# Mutating a nanobody against a RelE/ParE family toxin

Target, a type II toxin-antitoxin system RelE/ParE family toxin from Prevotellaceae: MELRWLPFASEQLRADMQYVVDNFGEITAKKSLRRILDKVNELRKNPDIGIWDKKFSSDGIKVRHLNIGPNMVFYLIDRYEVVVIAVMHCKQSSYVINRAIRYALKNFFES

Starting nanobody, numbered sequentially rather than by an antibody scheme: EVQLVESGGGVVQPGGSLRLSCVASRISISNNAMAWYRQTPGNQRDWLATILPGGGKAYADSVKGRFTVSRDNAKNTVYLQMNSLRPEDTALYYCRDVFYDYWGQGTLVTVSS

Predicted starting complex, target first:
Amino acid sequence: MELRWLPFASEQLRADMQYVVDNFGEITAKKSLRRILDKVNELRKNPDIGIWDKKFSSDGIKVRHLNIGPNMVFYLIDRYEVVVIAVMHCKQSSYVINRAIRYALKNFFES
Amino acid sequence: EVQLVESGGGVVQPGGSLRLSCVASRISISNNAMAWYRQTPGNQRDWLATILPGGGKAYADSVKGRFTVSRDNAKNTVYLQMNSLRPEDTALYYCRDVFYDYWGQGTLVTVSS
Repeated sequence: MELRWLPFASEQLRADMQYVVDNFGEITAKKSLRRILDKVNELRKNPDIGIWDKKFSSDGIKVRHLNIGPNMVFYLIDRYEVVVIAVMHCKQSSYVINRAIRYALKNFFES
Repeated sequence: EVQLVESGGGVVQPGGSLRLSCVASRISISNNAMAWYRQTPGNQRDWLATILPGGGKAYADSVKGRFTVSRDNAKNTVYLQMNSLRPEDTALYYCRDVFYDYWGQGTLVTVSS
């Protein structure tokens, strides 16, 4: 499977890692980033390992997520491609998460 | 300003086939999830099929194996090939841009003996 990060998800990850740098230092941030990237890279071989989010899925669009520490990485499968759509904190509400997913899909699939 | 225009509806006998077209203007379908729905009188619209930007496809159980969604990005057009049609497939058929929530006006399909 090919792996593609939407710009929104990449920026969310960058912002999350900057927060870790600011509060816990660069060594902790690099370790956290490596853990996230390694786990997301597993989707290339095993795209179905994520939890299916029925509440964020509808009408033939299946949204899944991985839990990696306090982070939830949301993705979908599009034929031969895993598309990472959002990176959210586990304490964020379903409302905030749904808005972020809709925003990412609408504004970052380039034409 | 954005328009989705369905066509290809008509009257067909049971067991027959039709191909519906949905031509988009003022948006590009290539980066969008495009879907087909149908509606019978007194009922809500039922989802039938979706095609994702990368070509991933999904179908409702009621039409799986009989209907095929496809698209031609060069023509900015989405298709629904409907085979083995049944009287219960009689409905107004709509296309939709799922990400932006744009709808067409629909095309009528009537399956009668």

All structures here are computed, and all binding outcomes are predictions drawn from them rather than measurements.

## F99K

F99K is predicted to make the nanobody bind worse. In CDR3, Phe99 rests against the target's Ile61, Leu105 and Phe109. Lysine keeps Phe109 and forms a salt bridge with the target's Glu110, but gives up the other hydrophobic contacts, and the binder's Tyr100 loses its hydrogen bond to the target's Lys106 backbone. The new charge pair apparently cannot cover these losses in this setting, so the starting design remains the running best.

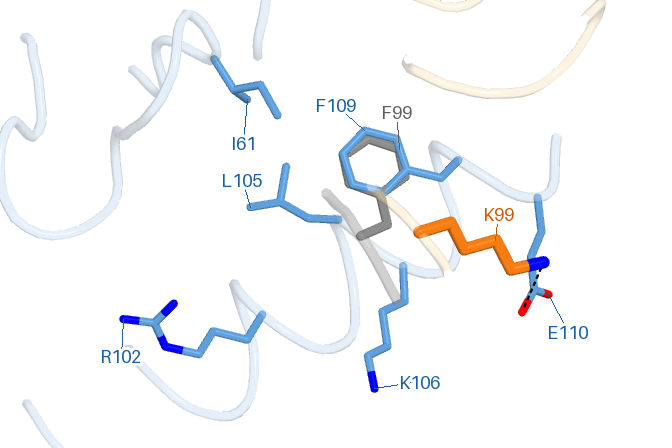
F99K, with the old side chain gray, the new one orange and target residues, including Ile61, Leu105, Phe109 and Glu110, blue. The close-ups each come from a single predicted structure, whose polar contacts are dashed; a bond that most other predictions lack is treated as absent in the text.

## A58N

A58N has essentially no predicted effect on binding. Ala58, in CDR2, sits against the target's Gly60. Asparagine keeps that contact, hydrogen-bonds to the Gly60 backbone and reaches the target's Lys62. The additions bring no net benefit, and alanine stays.

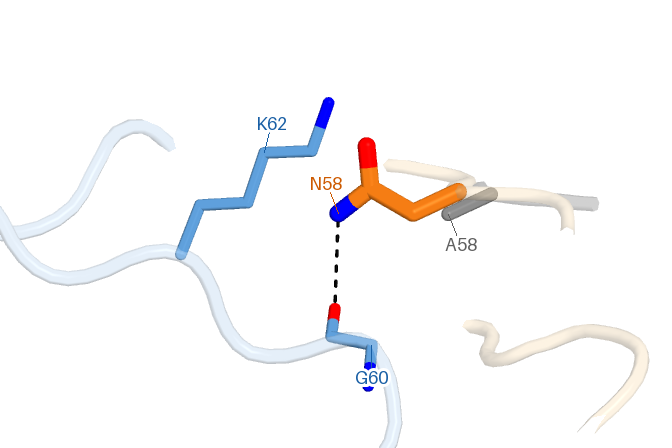
A58N beside the target's Gly60 and Lys62.

## A58L

The A58L variant's predicted binding is far weaker than that of the running best. The model finds no reliable binding arrangement, so the new contacts are unknown. Leucine is similar in size to asparagine but cannot hydrogen-bond through its side chain, which suggests that extra bulk beside the target's Gly60 needs to be polar.

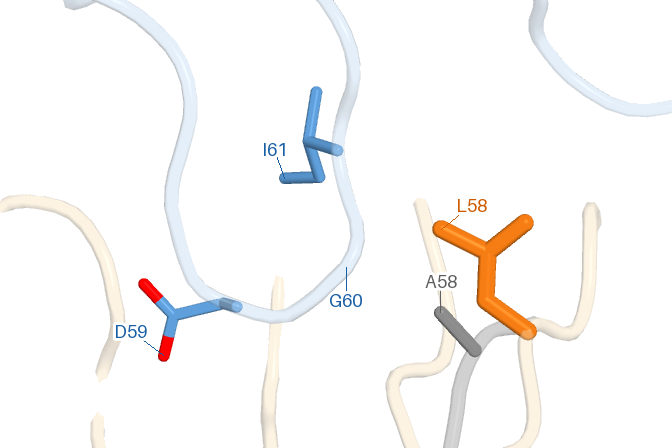
A58L with the target's Asp59, Gly60 and Ile61.

## A33Q

A33Q is expected to make the nanobody bind much worse. Ala33, in CDR1, only grazes the target's Ile61, and with glutamine the complex cannot be modelled with confidence. A longer, polar side chain may not fit beside this hydrophobic residue.

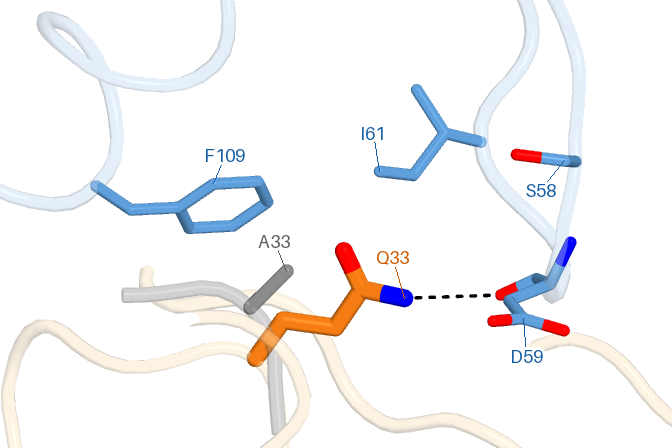
A33Q near the target's Ser58, Asp59, Ile61 and Phe109.

## G55F

The computed effect of G55F is neutral. Gly55, in CDR2, hydrogen-bonds to the target's Asp78 through its backbone. Phenylalanine preserves the bond and its ring adds no contact, so the backbone seems to do the work here. Glycine is retained.

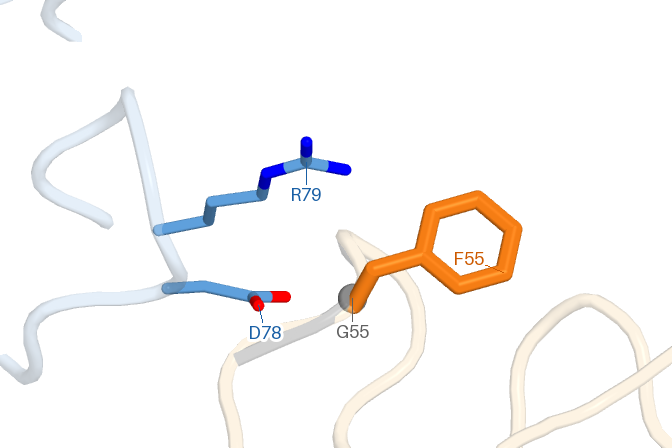
G55F with the target's Asp78 and Arg79.

## N32R

The N32R variant is predicted to bind more strongly than the running best, and replaces it. Asn32, in CDR1, has no lasting contact with the target, whereas arginine just reaches the target's Glu110. Elsewhere, the binder's Phe99 gains contact with the target's Arg102, while the binder's Val98 leaves Ile61. Attraction between opposite charges may help, though so light a contact does not fully explain the gain.

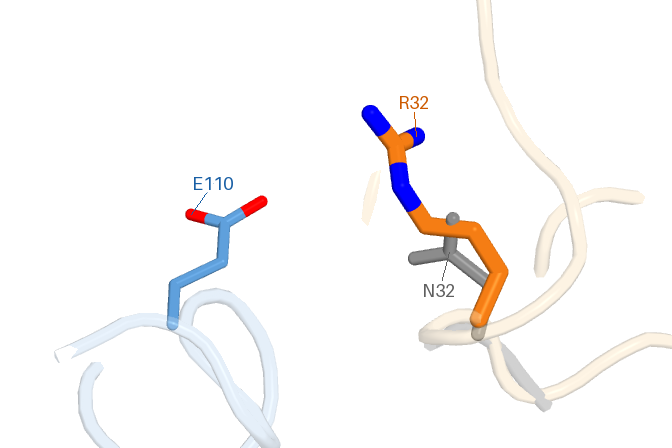
N32R and the target's Glu110.

## F99K with Arg32 present

F99K is now predicted to make the nanobody bind better. In this background, Phe99 touches the target's Ile61, Arg102, Leu105 and Lys106. Lysine instead lies against Lys106 and Phe109, makes a backbone hydrogen bond to Lys106 and forms a salt bridge with Glu110. The binder's Arg32 also pairs with Glu110, and its Asn31 gains a backbone-to-backbone hydrogen bond with the target's Ser111.

Only Arg32 distinguishes this variant from the earlier F99K, so the value of lysine depends on its surroundings. Together, the positive side chains plausibly secure the target's C-terminal end. Both are carried forward.

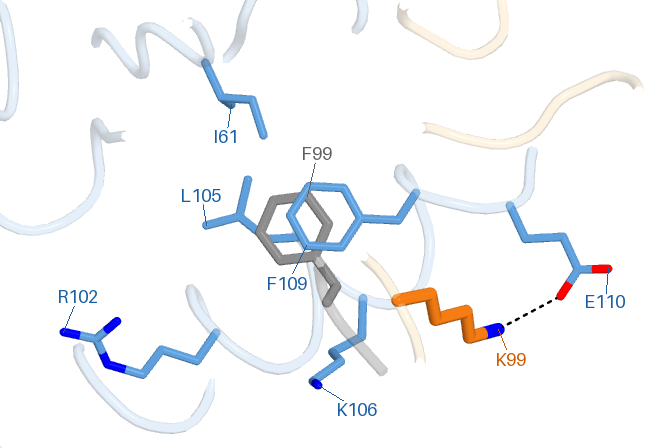
F99K with the target's Ile61, Arg102, Leu105, Lys106, Phe109 and Glu110.

## G55P

G55P is strongly unfavorable for predicted binding, and yields no dependable model of the complex. Unlike glycine and phenylalanine, proline has no backbone NH to offer the target's Asp78. It also restricts the shape of the loop, and either property could be responsible.

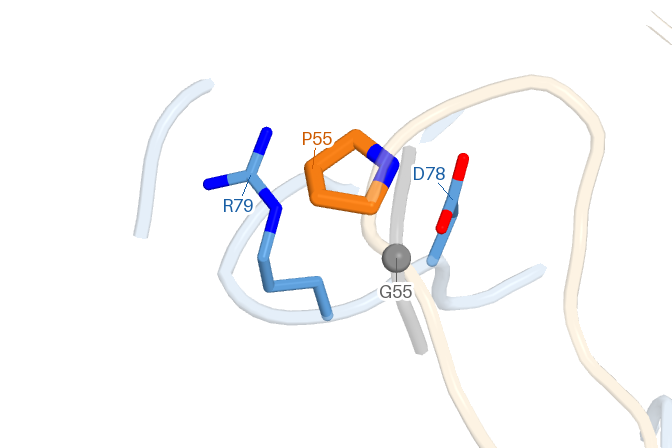
G55P beside the target's Asp78 and Arg79.

## P53Y

The P53Y variant's modelled binding is far weaker than that of the running best. Pro53, in CDR2, nestles against the target's Phe108 and Phe109, while tyrosine leaves the nanobody without a credible placement. The compact proline ring probably fits these aromatic residues and shapes the loop in a way that tyrosine cannot.

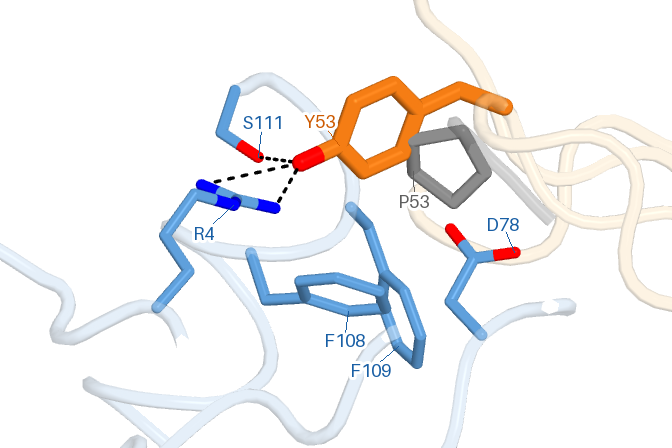
P53Y among the target's Arg4, Asp78, Phe108, Phe109 and Ser111.

## G54S

G54S is predicted to make the nanobody bind much worse. Gly54, in CDR2, makes a backbone hydrogen bond to the target's Asp78. Serine bonds to Asp78 through its side chain and to the target's Arg79 through its backbone. Meanwhile, the binder's Gly55 loses its bond to Asp78 and its Pro53 leaves Phe108. The likely cost is a disturbed loop, which the new bonds do not offset.

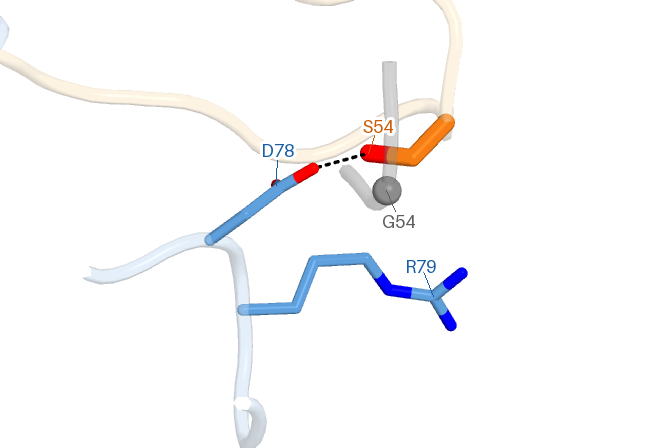
G54S with the target's Asp78 and Arg79.

## P53V

The computed effect of P53V is strongly unfavorable. Valine is small and hydrophobic, yet it only brushes the target's Phe108, Phe109 and nearby residues, where proline fits closely. Taken with P53Y, this points to a need for proline's particular shape or rigidity.

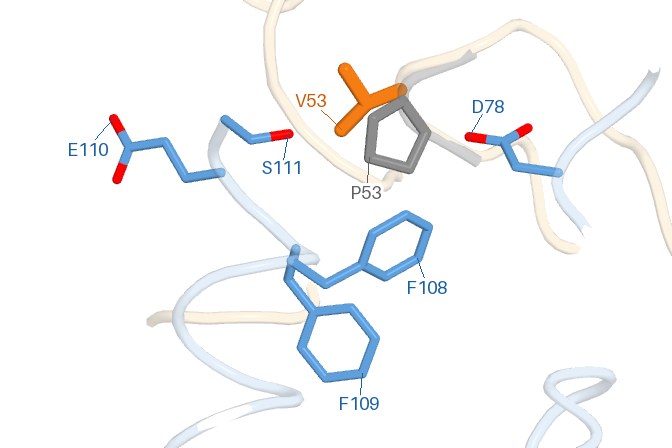
P53V near the target's Asp78, Phe108, Phe109, Glu110 and Ser111.

## G56Y

The G56Y variant is expected to bind far more weakly than the running best. Tyrosine keeps the backbone hydrogen bond from this CDR2 position to the target's Asp78 and adds contact with Asp78 and Arg79. These contacts do not explain the decline, though a large ring may strain the loop.

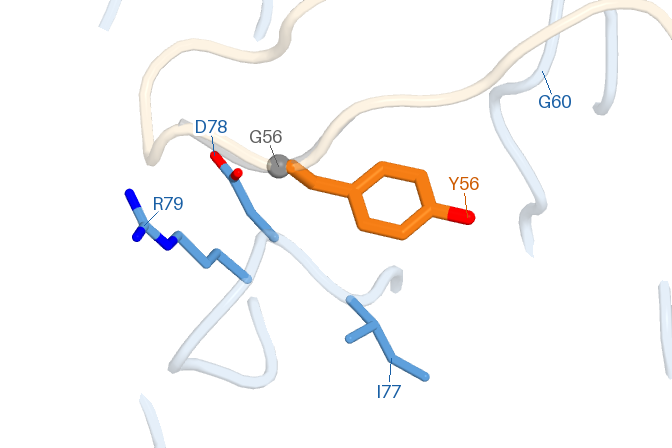
G56Y with the target's Gly60, Ile77, Asp78 and Arg79.

## V98F

V98F is predicted to make the nanobody bind better, and it joins the running best. Val98, in CDR3, touches the target's Phe109. Phenylalanine spans Asp59, Ile61 and Phe109 and makes a backbone hydrogen bond to the target's Lys106. The binder's Lys99 gains a bond to the Lys106 backbone but loses its Phe109 contact and its Glu110 salt bridge. The larger ring appears to cover the hydrophobic patch well enough to outweigh those losses.

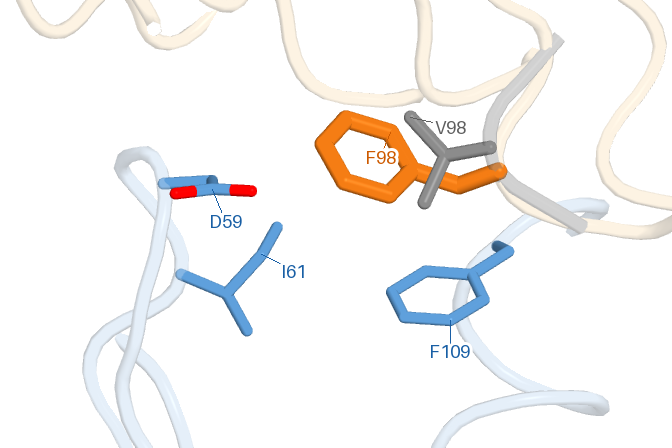
V98F with the target's Asp59, Ile61 and Phe109.

## G56S

G56S has no appreciable effect on predicted binding, so glycine stays. Serine retains glycine's backbone bond to the target's Asp78 and adds side-chain hydrogen bonds to Asp78 and the Arg79 backbone. Set beside G56Y, this suggests that only a small side chain is tolerated.

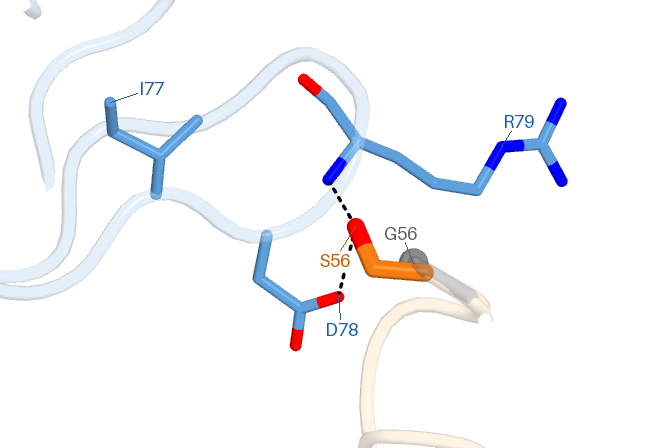
G56S beside the target's Ile77, Asp78 and Arg79.

## L52M

The L52M variant's computed binding is on par with that of the running best. Leu52, in CDR2, lies against the target's Asp78 and Phe108. Methionine does likewise and also reaches Ile61, while the binder's Phe98 loses its backbone bond to Lys106. Either hydrophobic side chain seems adequate, and leucine is kept.

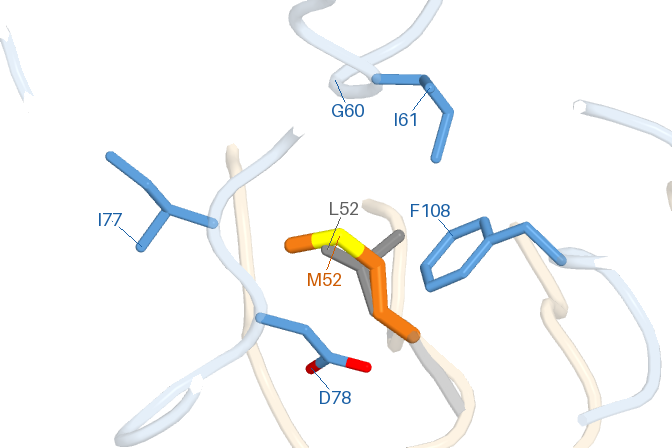
L52M among the target's Gly60, Ile61, Ile77, Asp78 and Phe108.

## G54R

G54R leaves predicted binding much as it is, and is not adopted. Arginine keeps the backbone bond to the target's Asp78, forms a salt bridge with Glu81 and bonds to the Ser111 backbone. However, it approaches the target's like-charged Arg4, and the binder's Phe98 loses its bond to Lys106, so gains and costs may cancel. Arginine is larger than serine, so the G54S result is unlikely to reflect size; preserving the loop's backbone bonds probably matters more.

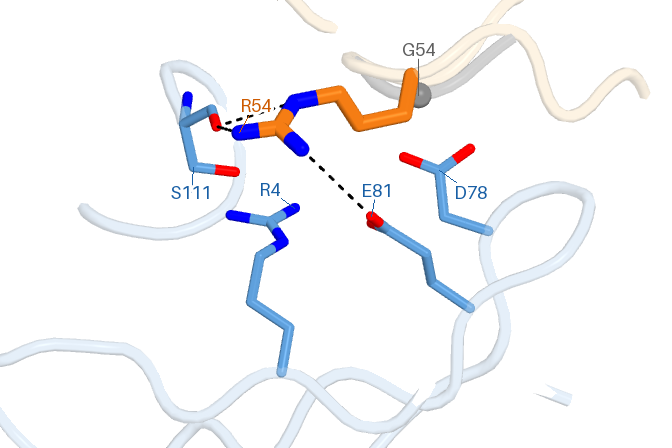
G54R with the target's Arg4, Asp78, Glu81 and Ser111.

## N31H

The predicted effect of N31H is neutral. Asparagine and histidine at this CDR1 position make the same backbone-to-backbone hydrogen bond with the target's Ser111, an interaction that needs neither side chain. Asparagine remains.

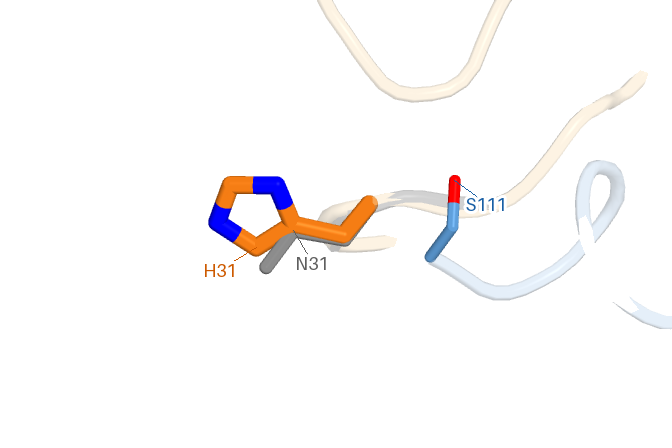
N31H and the target's Ser111.

## What the predictions favor

The best design overall carries N32R, V98F and F99K. Its interface is modelled with confidence, and its predicted binding is far better than that of the starting nanobody.

Final sequence: EVQLVESGGGVVQPGGSLRLSCVASRISISNRAMAWYRQTPGNQRDWLATILPGGGKAYADSVKGRFTVSRDNAKNTVYLQMNSLRPEDTALYYCRDFKYDYWGQGTLVTVSS

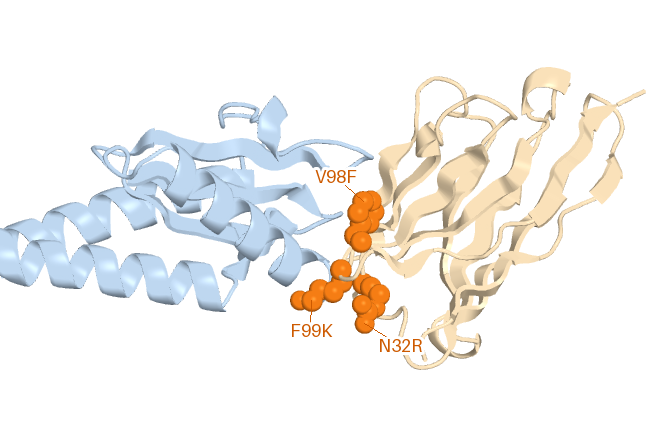
The final complex, with the target pale blue, the binder pale orange and the side chains that differ from the start as orange spheres.

The predictions favor hydrophobic cover for the target's Ile61, Phe108 and Phe109: phenylalanine at binder position 98, proline at 53, leucine or methionine at 52, and a small alanine at 33. Near the target's Glu110 and Lys106, they favor arginine at binder position 32 and, in its company, lysine at 99.

The target's Asp78 is held by the backbone of binder residues 54 to 56, where glycine suffices. The target's Asp59 is held by a salt bridge from the binder's Arg96 and hydrogen bonds from its Tyr37, Trp47 and Thr50, although no variant tests these positions.

In the binder, the predictions argue against replacing Pro53, and against glutamine at 33, serine at 54, proline at 55, a bulky ring at 56 and leucine at 58. Extra contacts alone do not ensure better predicted binding, particularly in CDR2, where keeping the existing fit appears to matter most.